User: The target is the ribonuclease VapC from Leifsonia: MRAVVDTNVLITGLRAVPPEITEIAVSSISYAELEQGLVNPDVAPTVLAERRLHLLEIRRTFGRGLPFDDTAADYFGRVVEAVHAAGRSPRGRIADLMIAATARAHDAVVITHNTADFAGLERIVRVLPA
The starting design is a 94-residue minibinder: MSEELKELLKKETVEYAKKVIRQYPEFSEEQFMRAIRNFALFFIIRELMERAGLKDIVGRFIGPYDYEEVMKILKELREDLLNIRKEIKEELAQ

Predicted starting complex, target first:
């Protein structure tokens, strides 16, 4: 089974995954969020240095992220539709929804620490707890 | 994990710890140990991928790595790692 990890799983550190997962990838959206965390002016310099070391190890391990391409963009429309149908707003969650669309474009599940963040998307993408 | 891989992990983790503390002597003990933990976990993943001939395949996870065994090894190394931190910080303060 193929999986895409959400950004929070990368931030908190990789842990054991379900044994049915045989492939893990990182989205370019997650890399963008991690890079954003390196330039936050409100974060102490030692924390930024630690984040930089962590991102280096992630990039050495996973290489290039899965791109948010046109196939993912088409699925993103369906993802946003499902969020609206559930009476929720996609604002403040765009990165997670783009990651879900990217996972669907690659026939992958999403691994997350909080499956509730992806509630309402069950018809589009499988979500498994980390 | 094989005994050979365990010894490689120990060796590479100690060498990484020396580099980290020389480059970032201002890291707290917690920041130091987190950086080393992250290295050790990702090192094992990369090593298993390389041994399986899958180094060039992006996004591939090669079977379950033994997270608990890596964490056990880090627990065993903790005192040595903190002594390395202390010694190098003292050296740099001269």
């Amino acid at each position: 089974m193929r999986a895409v990890v959400d950004t929070n799983v990368l931030i908190t550190g990789l842990r054991a995954v379900p044994p049915e997962i045989t492939e893990i990838a990182v989205s370019s959206i997650s890399y963008a969020e991690l890079e954003q965390g390196l330039v936050n002016p409100d974060v102490a310099p030692t924390v930024l240095a630690e984040r930089r070391l962590h991102l280096l190890e992630i990039r050495r391990t996973f290489g290039r992220g899965l791109p948010f391409d046109d196939t993912a963009a088409d699925y993103f429309g369906r993802v946003v539709e499902a969020v609206h149908a559930a009476g929720r707003s996609p604002r403040g969650r765009i990165a997670d929804l783009m990651i879900a669309a990217t996972a669907r474009a690659h026939d992958a599940v999403v691994i997350t620490h909080n499956t509730a963040d992806f509630a309402g998307l069950e018809r589009i993408v499988r979500v498994l707890p980390a | 994990m094989s005994e050979e891989l365990k010894e490689l992990l120990k060796k590479e983790t100690v060498e990484y710890a020396k580099k980290v503390i020389r480059q970032y002597p201002e890291f707290s003990e917690e920041q130091f140990m987190r950086a080393i933990r992250n290295f050790a976990l990702f090192f094992i993943i990369r090593e298993l991928m390389e041994r399986a001939g899958l180094k060039d395949i992006v996004g591939r996870f090669i079977g379950p790595y033994d997270y608990e065994e890596v964490m056990k090894i880090l627990k065993e190394l903790r005192e040595d790692l903190l002594n390395i931190r202390k010694e190098i910080k003292e050296e740099l303060a001269q």
Where does it sit?

Model: Mainly along the target helix running from Thr46 to Thr61, with further contacts around target Leu14, Arg15, Glu23 and Ile24. Every structure and effect here is computed, with no laboratory measurement behind it.

User: Suppose the binder has lysine in place of Phe39, which grazes target Glu57, and tyrosine in place of Phe61, which rests on target Glu23 and Ile24. Does it become a poorer binder?

Model: No, it is predicted to be about as good. Lys39 forms a salt bridge with target Glu57 but sits near target Arg60, while Tyr61 makes little contact. Gains and losses may cancel. The parent sequence, meaning the best design so far, stays.

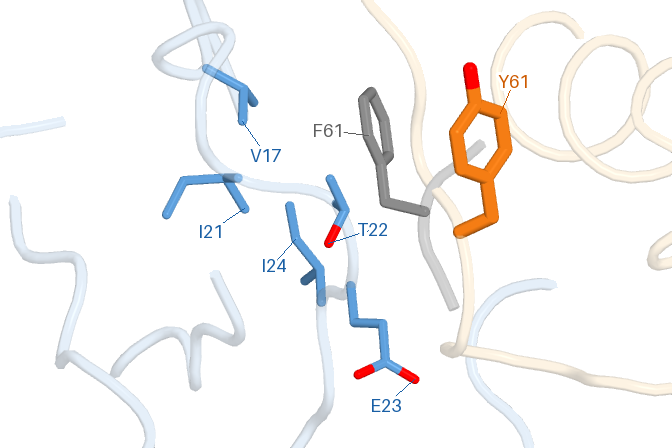
Tyrosine (orange) in place of Phe61 (gray), with target residues including Glu23 and Ile24 in blue. In every panel, a dashed line is a polar contact in that particular model; the text goes by what most predictions agree on, which may be fewer bonds.

User: Take leucine in place of Glu26, threonine in place of Asn38 and glutamine in place of Ile45. The originals touch target Thr46, His54 and Thr61, respectively. What happens to binding?

Model: Predicted binding holds steady, so the parent stays. Leu26 mostly leaves target Thr46, but Thr38 and Gln45 keep their partners, and Thr38 adds target Glu57.

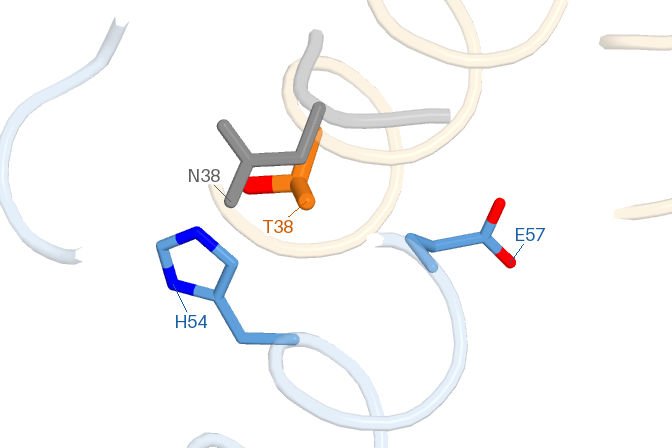
Threonine in place of Asn38, beside target His54 and Glu57.

User: Phe42 contacts target Leu14, Glu57, Ile58 and Thr61, and Tyr65 contacts target Leu14 and Arg15. Tell me plainly whether tyrosine in place of Phe42, glutamate in place of Phe61 and proline in place of Tyr65 help or harm.

Model: Neither, by prediction, and the parent stays. The pose shifts and Tyr42 hydrogen-bonds to the backbone of target Leu10, perhaps offsetting contacts lost at binder positions 61 and 65.

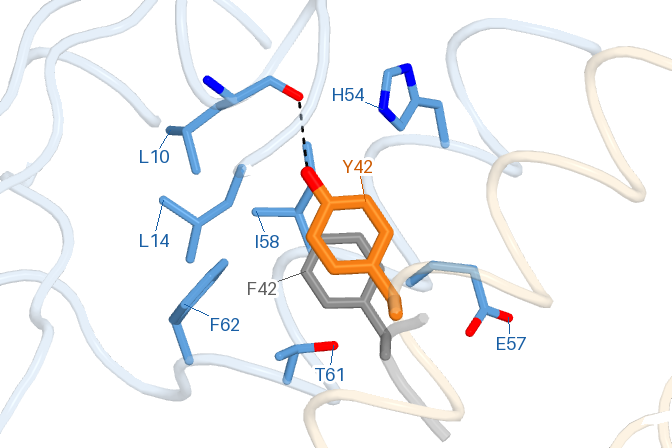
Tyrosine in place of Phe42, with target Leu10, Glu57, Ile58, Thr61 and Phe62.

User: Val58 and Ile62 only brush target Arg64 and Thr22, respectively. Is the mutant with tyrosine in place of Val58 and leucine in place of Ile62 stronger?

Model: Yes, it is predicted to be stronger, and it becomes the parent sequence. In a shifted pose, Tyr58 lies against target Arg2, Glu23, Ala25 and Leu66 and hydrogen-bonds to target His106. Leu62 has no lasting contact, so the ring covering new surface is the likelier cause.

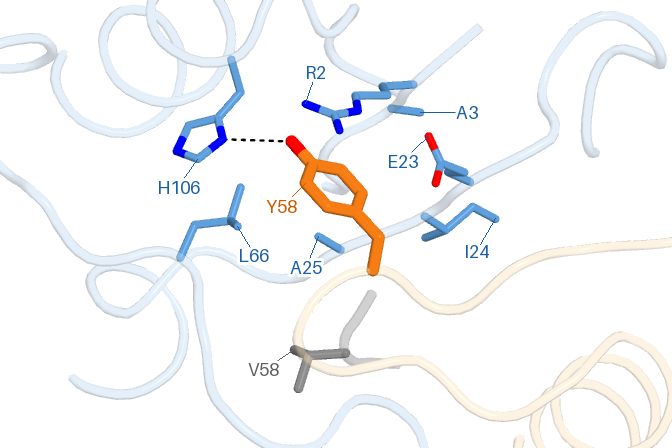
Tyrosine in place of Val58, among target Arg2, Glu23, Ala25, Leu66 and His106.

User: Gln31 touches target Thr46 and Glu50; Phe61 now meets target Val17, Thr22 and Ile24; Tyr67 rests on target Arg15. Would aspartate in place of Gln31, histidine in place of Phe61 and methionine in place of Tyr67 make a poorer binder?

Model: Yes, a poorer one by prediction, so they are dropped. Met67 keeps its partner, but His61 loses target Val17 and Ile24, and Asp31 loses target Glu50. Reduced packing and repulsion between acids could both contribute.

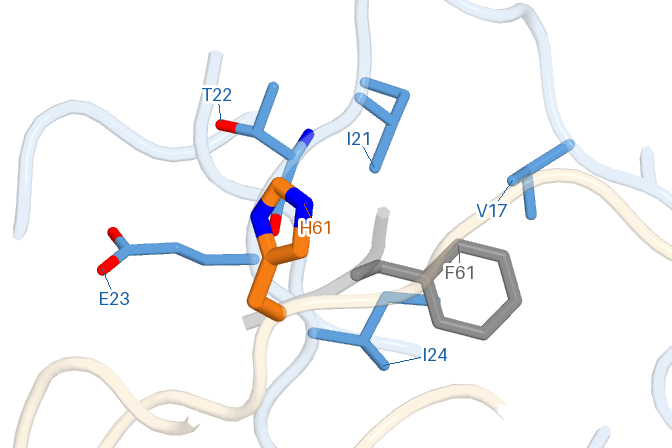
Histidine in place of Phe61, near target Val17, Thr22 and Ile24.

User: Tyr24 covers target Ala49 and Leu53, while Asn38 and Tyr58 hydrogen-bond to target His54 and His106, respectively. What do phenylalanine in place of both tyrosines and aspartate in place of Asn38 do?

Model: Nothing notable to computed binding, so the parent stays. The hydrogen bonds go, but both rings remain well seated, suggesting that packing matters more than the hydroxyl at binder position 58.

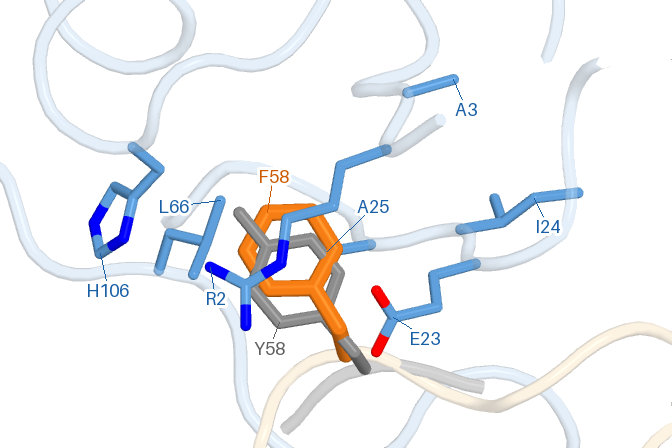
Phenylalanine in place of Tyr58, with target Arg2, Ala25, Leu66 and His106.

User: Phe27 spans target Thr46, Ala49, Glu50 and Leu53; Arg34 forms a salt bridge with target Glu50; Ile45 meets target Leu14, Thr61 and Phe62. Do tryptophan in place of Phe27, alanine in place of Arg34 and leucine in place of Ile45 help or harm?

Model: They greatly harm predicted binding and are discarded. Leu45 keeps its contacts, but Ala34 cannot form the bridge, Trp27 loses target Thr46, and binder Tyr24 and Glu26 lose packing. Either the missing charge or the bulkier ring may be responsible.

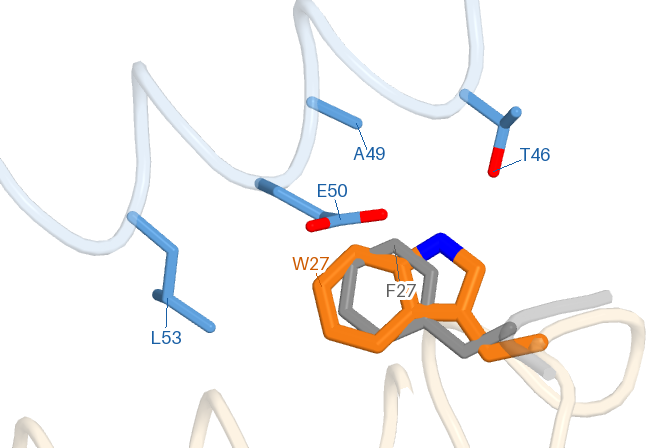
Tryptophan in place of Phe27, beside target Thr46, Ala49, Glu50 and Leu53.

User: Consider arginine in place of Lys19, valine in place of Ile36 and glycine in place of Phe61. Of the originals, only Phe61 engages the target, at Val17, Thr22 and Ile24. Is this mutant stronger?

Model: Yes, stronger as modelled, and all three mutations carry forward. Gly61 makes little contact, but binder Leu62 gains a backbone hydrogen bond with target Val17, and binder Tyr67 reaches target Ala16. Glycine's flexibility may let the loop settle, though its effect is not isolated.

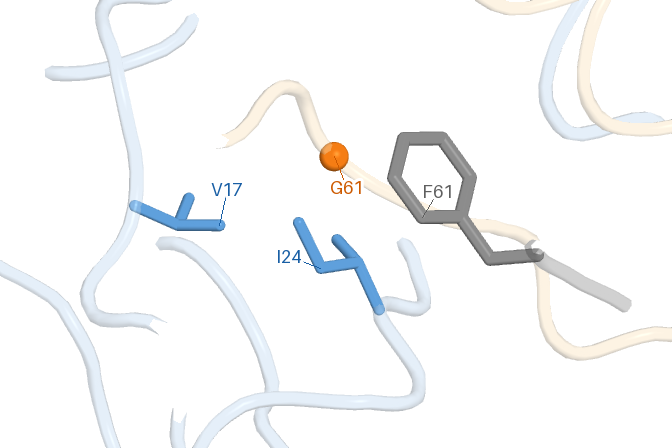
Glycine in place of Phe61, near target Val17 and Ile24, with the old binder laid onto the new pose.

User: Gln31 hydrogen-bonds to target Thr46, Ile57 lies on target Arg64 and Leu66, and binder Arg60 skims target Thr22, Ile24 and Phe62. Suppose we have serine in place of Gln31, arginine in place of Ile57 and methionine in place of Arg60. Is binding poorer?

Model: No, it is expected to be about as good, and the parent stays. Ser31 hydrogen-bonds to target Glu50 instead, possibly compensating. Arg57 keeps target Leu66, and Met60 remains peripheral.

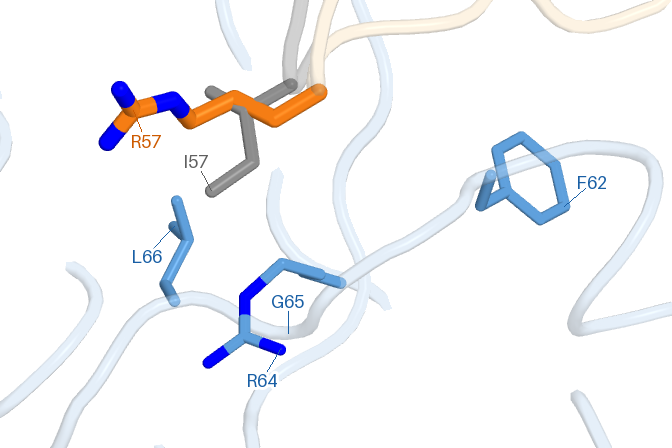
Arginine in place of Ile57, beside target Arg64, Gly65 and Leu66.

User: What do phenylalanine in place of Tyr24, leucine in place of Glu26 and glutamate in place of Arg34 do? Tyr24 touches target Ala49 and Leu53, Glu26 target Thr46, and Arg34 target Glu50.

Model: They weaken predicted binding and are not kept. Phe24 holds its contacts, Leu26 loosens, and Glu34 cannot pair with target Glu50. The first two mutations were tolerated in earlier mutants, which points to the lost salt bridge.

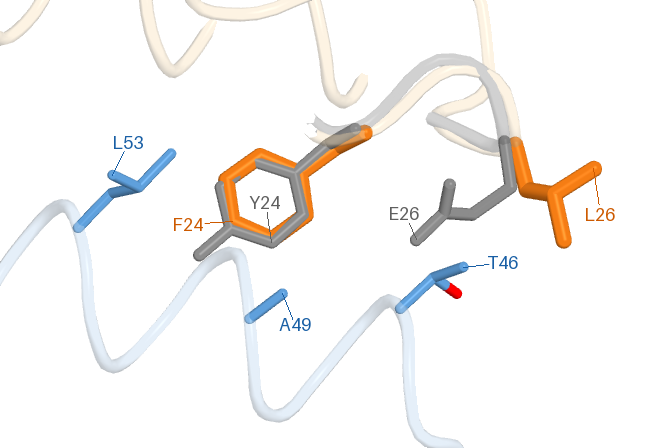
Phenylalanine in place of Tyr24 and leucine in place of Glu26, with target Thr46, Ala49 and Leu53.

User: Glu26 and Gln31 both contact target Thr46. Tell me whether tyrosine in place of Glu26 with histidine in place of Gln31 helps or harms.

Model: It harms modelled binding, so the parent stays. Both still touch target Thr46, but His31 hydrogen-bonds to target Glu50 instead, and binder Leu62 loses its backbone bond with target Val17. The lost bonds may outweigh the gain.

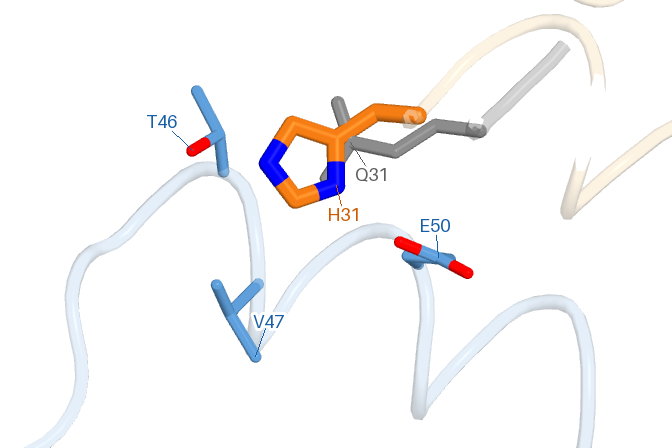
Histidine in place of Gln31, beside target Thr46, Val47 and Glu50.

User: Phe42 sits against target Leu14, Glu57, Ile58, Thr61 and Phe62, while Tyr65 and Asp66 currently have no stable target contact. Is the mutant with leucine in place of Phe42 and glutamate in place of both Tyr65 and Asp66 stronger?

Model: Yes, it is predicted to be stronger and becomes the parent sequence. Leu42 keeps target Glu57, Ile58 and Thr61, while binder Gln31, Phe39 and Ile45 gain interactions with target Glu50, Glu57 and Phe62, respectively. The smaller side chain may seat the helix better, although the new glutamates could contribute without direct contact.

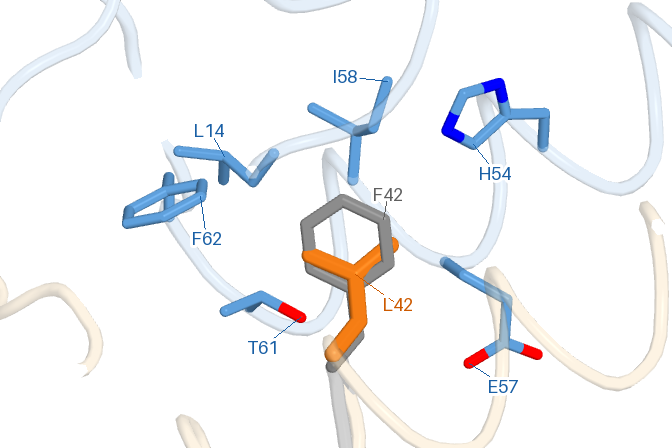
Leucine in place of Phe42, among target Leu14, Glu57, Ile58, Thr61 and Phe62.

User: Phe39 rests on target Glu57, binder Arg60 remains peripheral, and Leu62 bonds to the backbone of target Val17. Would methionine in place of Phe39, lysine in place of Arg60 and phenylalanine in place of Leu62 make a poorer binder?

Model: Yes, a far poorer one by prediction, so the parent stays. The new residues only graze the target, the backbone bond disappears, and binder Tyr58 loses target Ala25. A disturbed loop is plausible, but no single mutation can be blamed.

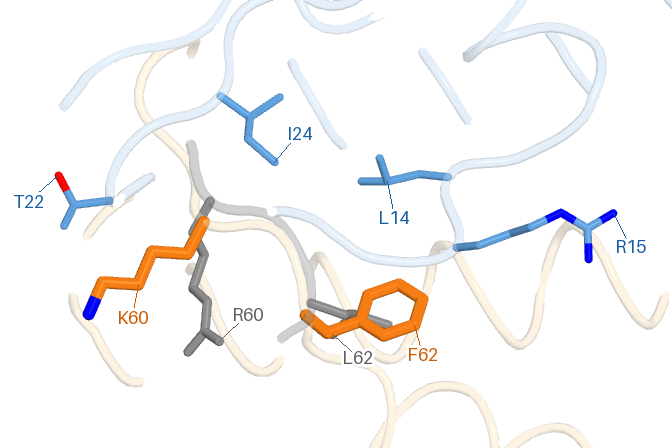
Phenylalanine in place of Leu62 and lysine in place of Arg60, with target Leu14, Arg15, Thr22 and Ile24.

User: Leu42 meets target Glu57, Ile58 and Thr61, and Ile57 lies along target Arg64 to Leu66. What do aspartate in place of Leu42 and valine in place of Ile57 do?

Model: They sharply weaken predicted binding and are dropped. No reliable pose emerges, so contacts cannot explain it. Chemistry suggests that burying aspartate beside target Glu57 and Ile58 is costly.

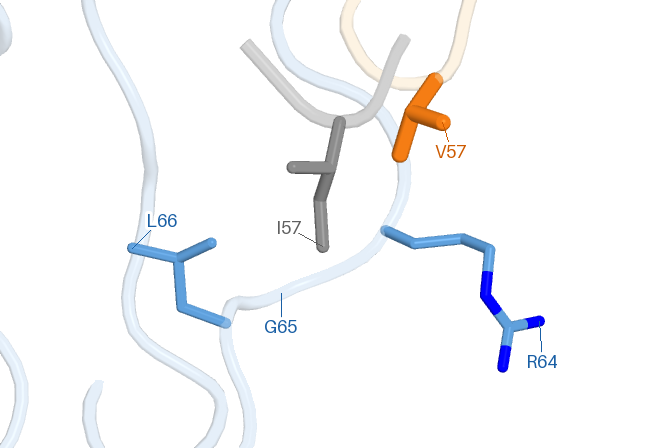
Valine in place of Ile57, with target Arg64, Gly65 and Leu66.

User: Arg37 and Leu41 lightly touch target Thr12 and Leu14, respectively, and Ile57 still lies along target Arg64 to Leu66. Do glycine in place of Arg37, serine in place of Leu41 and threonine in place of Ile57 help or harm?

Model: Neither, really, as computed, and the parent stays. Gly37 and Ser41 lose touch, and Thr57 just brushes target Ala25 and Leu66. This tolerance at binder position 57 further implicates Asp42 in the previous mutant.

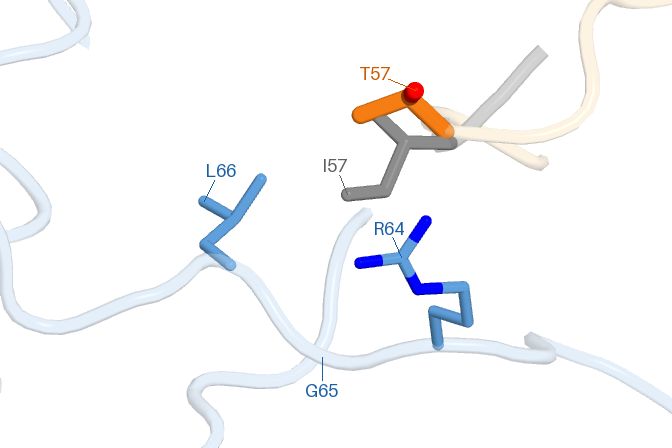
Threonine in place of Ile57, with target Arg64, Gly65 and Leu66.

User: Gln31 now hydrogen-bonds to target Thr46 and Glu50, Met49 grazes target Thr61, and Glu66 has no steady partner. Is the mutant with glutamate in place of Gln31, isoleucine in place of Met49 and aspartate in place of Glu66 stronger?

Model: No, it is predicted to be weaker and is not kept. Ile49 gains target Phe62, but Glu31 trades a hydrogen bond to target Glu50 for a like-charge encounter, a likely cause.

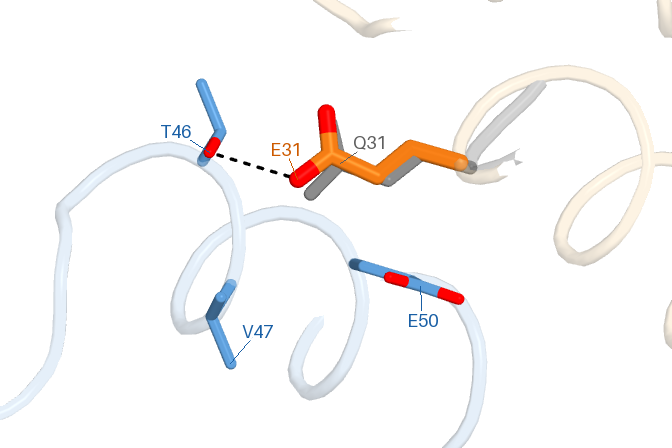
Glutamate in place of Gln31, beside target Thr46, Val47 and Glu50.

User: Which design is best overall?

Model: The one with Arg19, Val36, Leu42, Tyr58, Gly61, Leu62, Glu65 and Glu66. It has a confidently modelled interface and is predicted to bind far better than the start: MSEELKELLKKETVEYAKRVIRQYPEFSEEQFMRAVRNFALLFIIRELMERAGLKDIYGRGLGPEEYEEVMKILKELREDLLNIRKEIKEELAQ

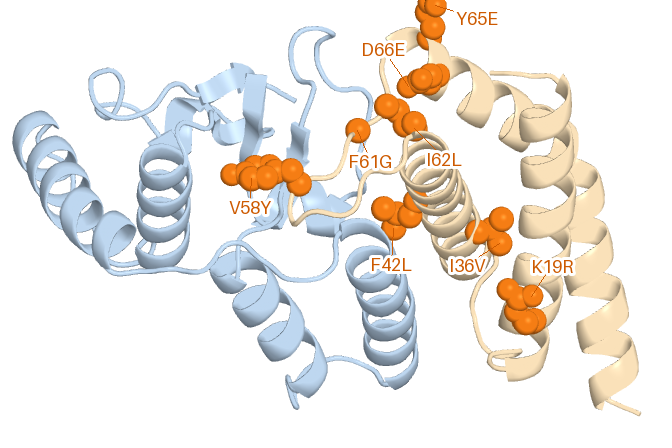
The final complex, target pale blue and binder pale orange, with side chains that differ from the start as orange spheres.

User: What does this target want from a binder?

Model: The mutations come in groups, so individual roles are inferred. Along the target helix, the predictions favor binder rings at 24 and 27 over target Ala49 and Leu53, a neutral hydrogen-bonding Gln31 by target Thr46, and positive Arg34 against target Glu50. They also favor a hydrophobic residue at binder position 42, with leucine in the best design. Binder Arg46 pairs with target Glu57, though no mutant tests it.

In the binder's loop, they favor an aromatic ring at 58 against target Ala25 and Leu66, glycine at 61, and backbone hydrogen bonds from Gly59 and Leu62 to target Ile24 and Val17. Binder positions 38 and 57 appear tolerant. The predictions argue against acids at binder positions 31 and 42, against losing Arg34 and, less certainly, against histidine at 31 or bulkier side chains at 27 and 62.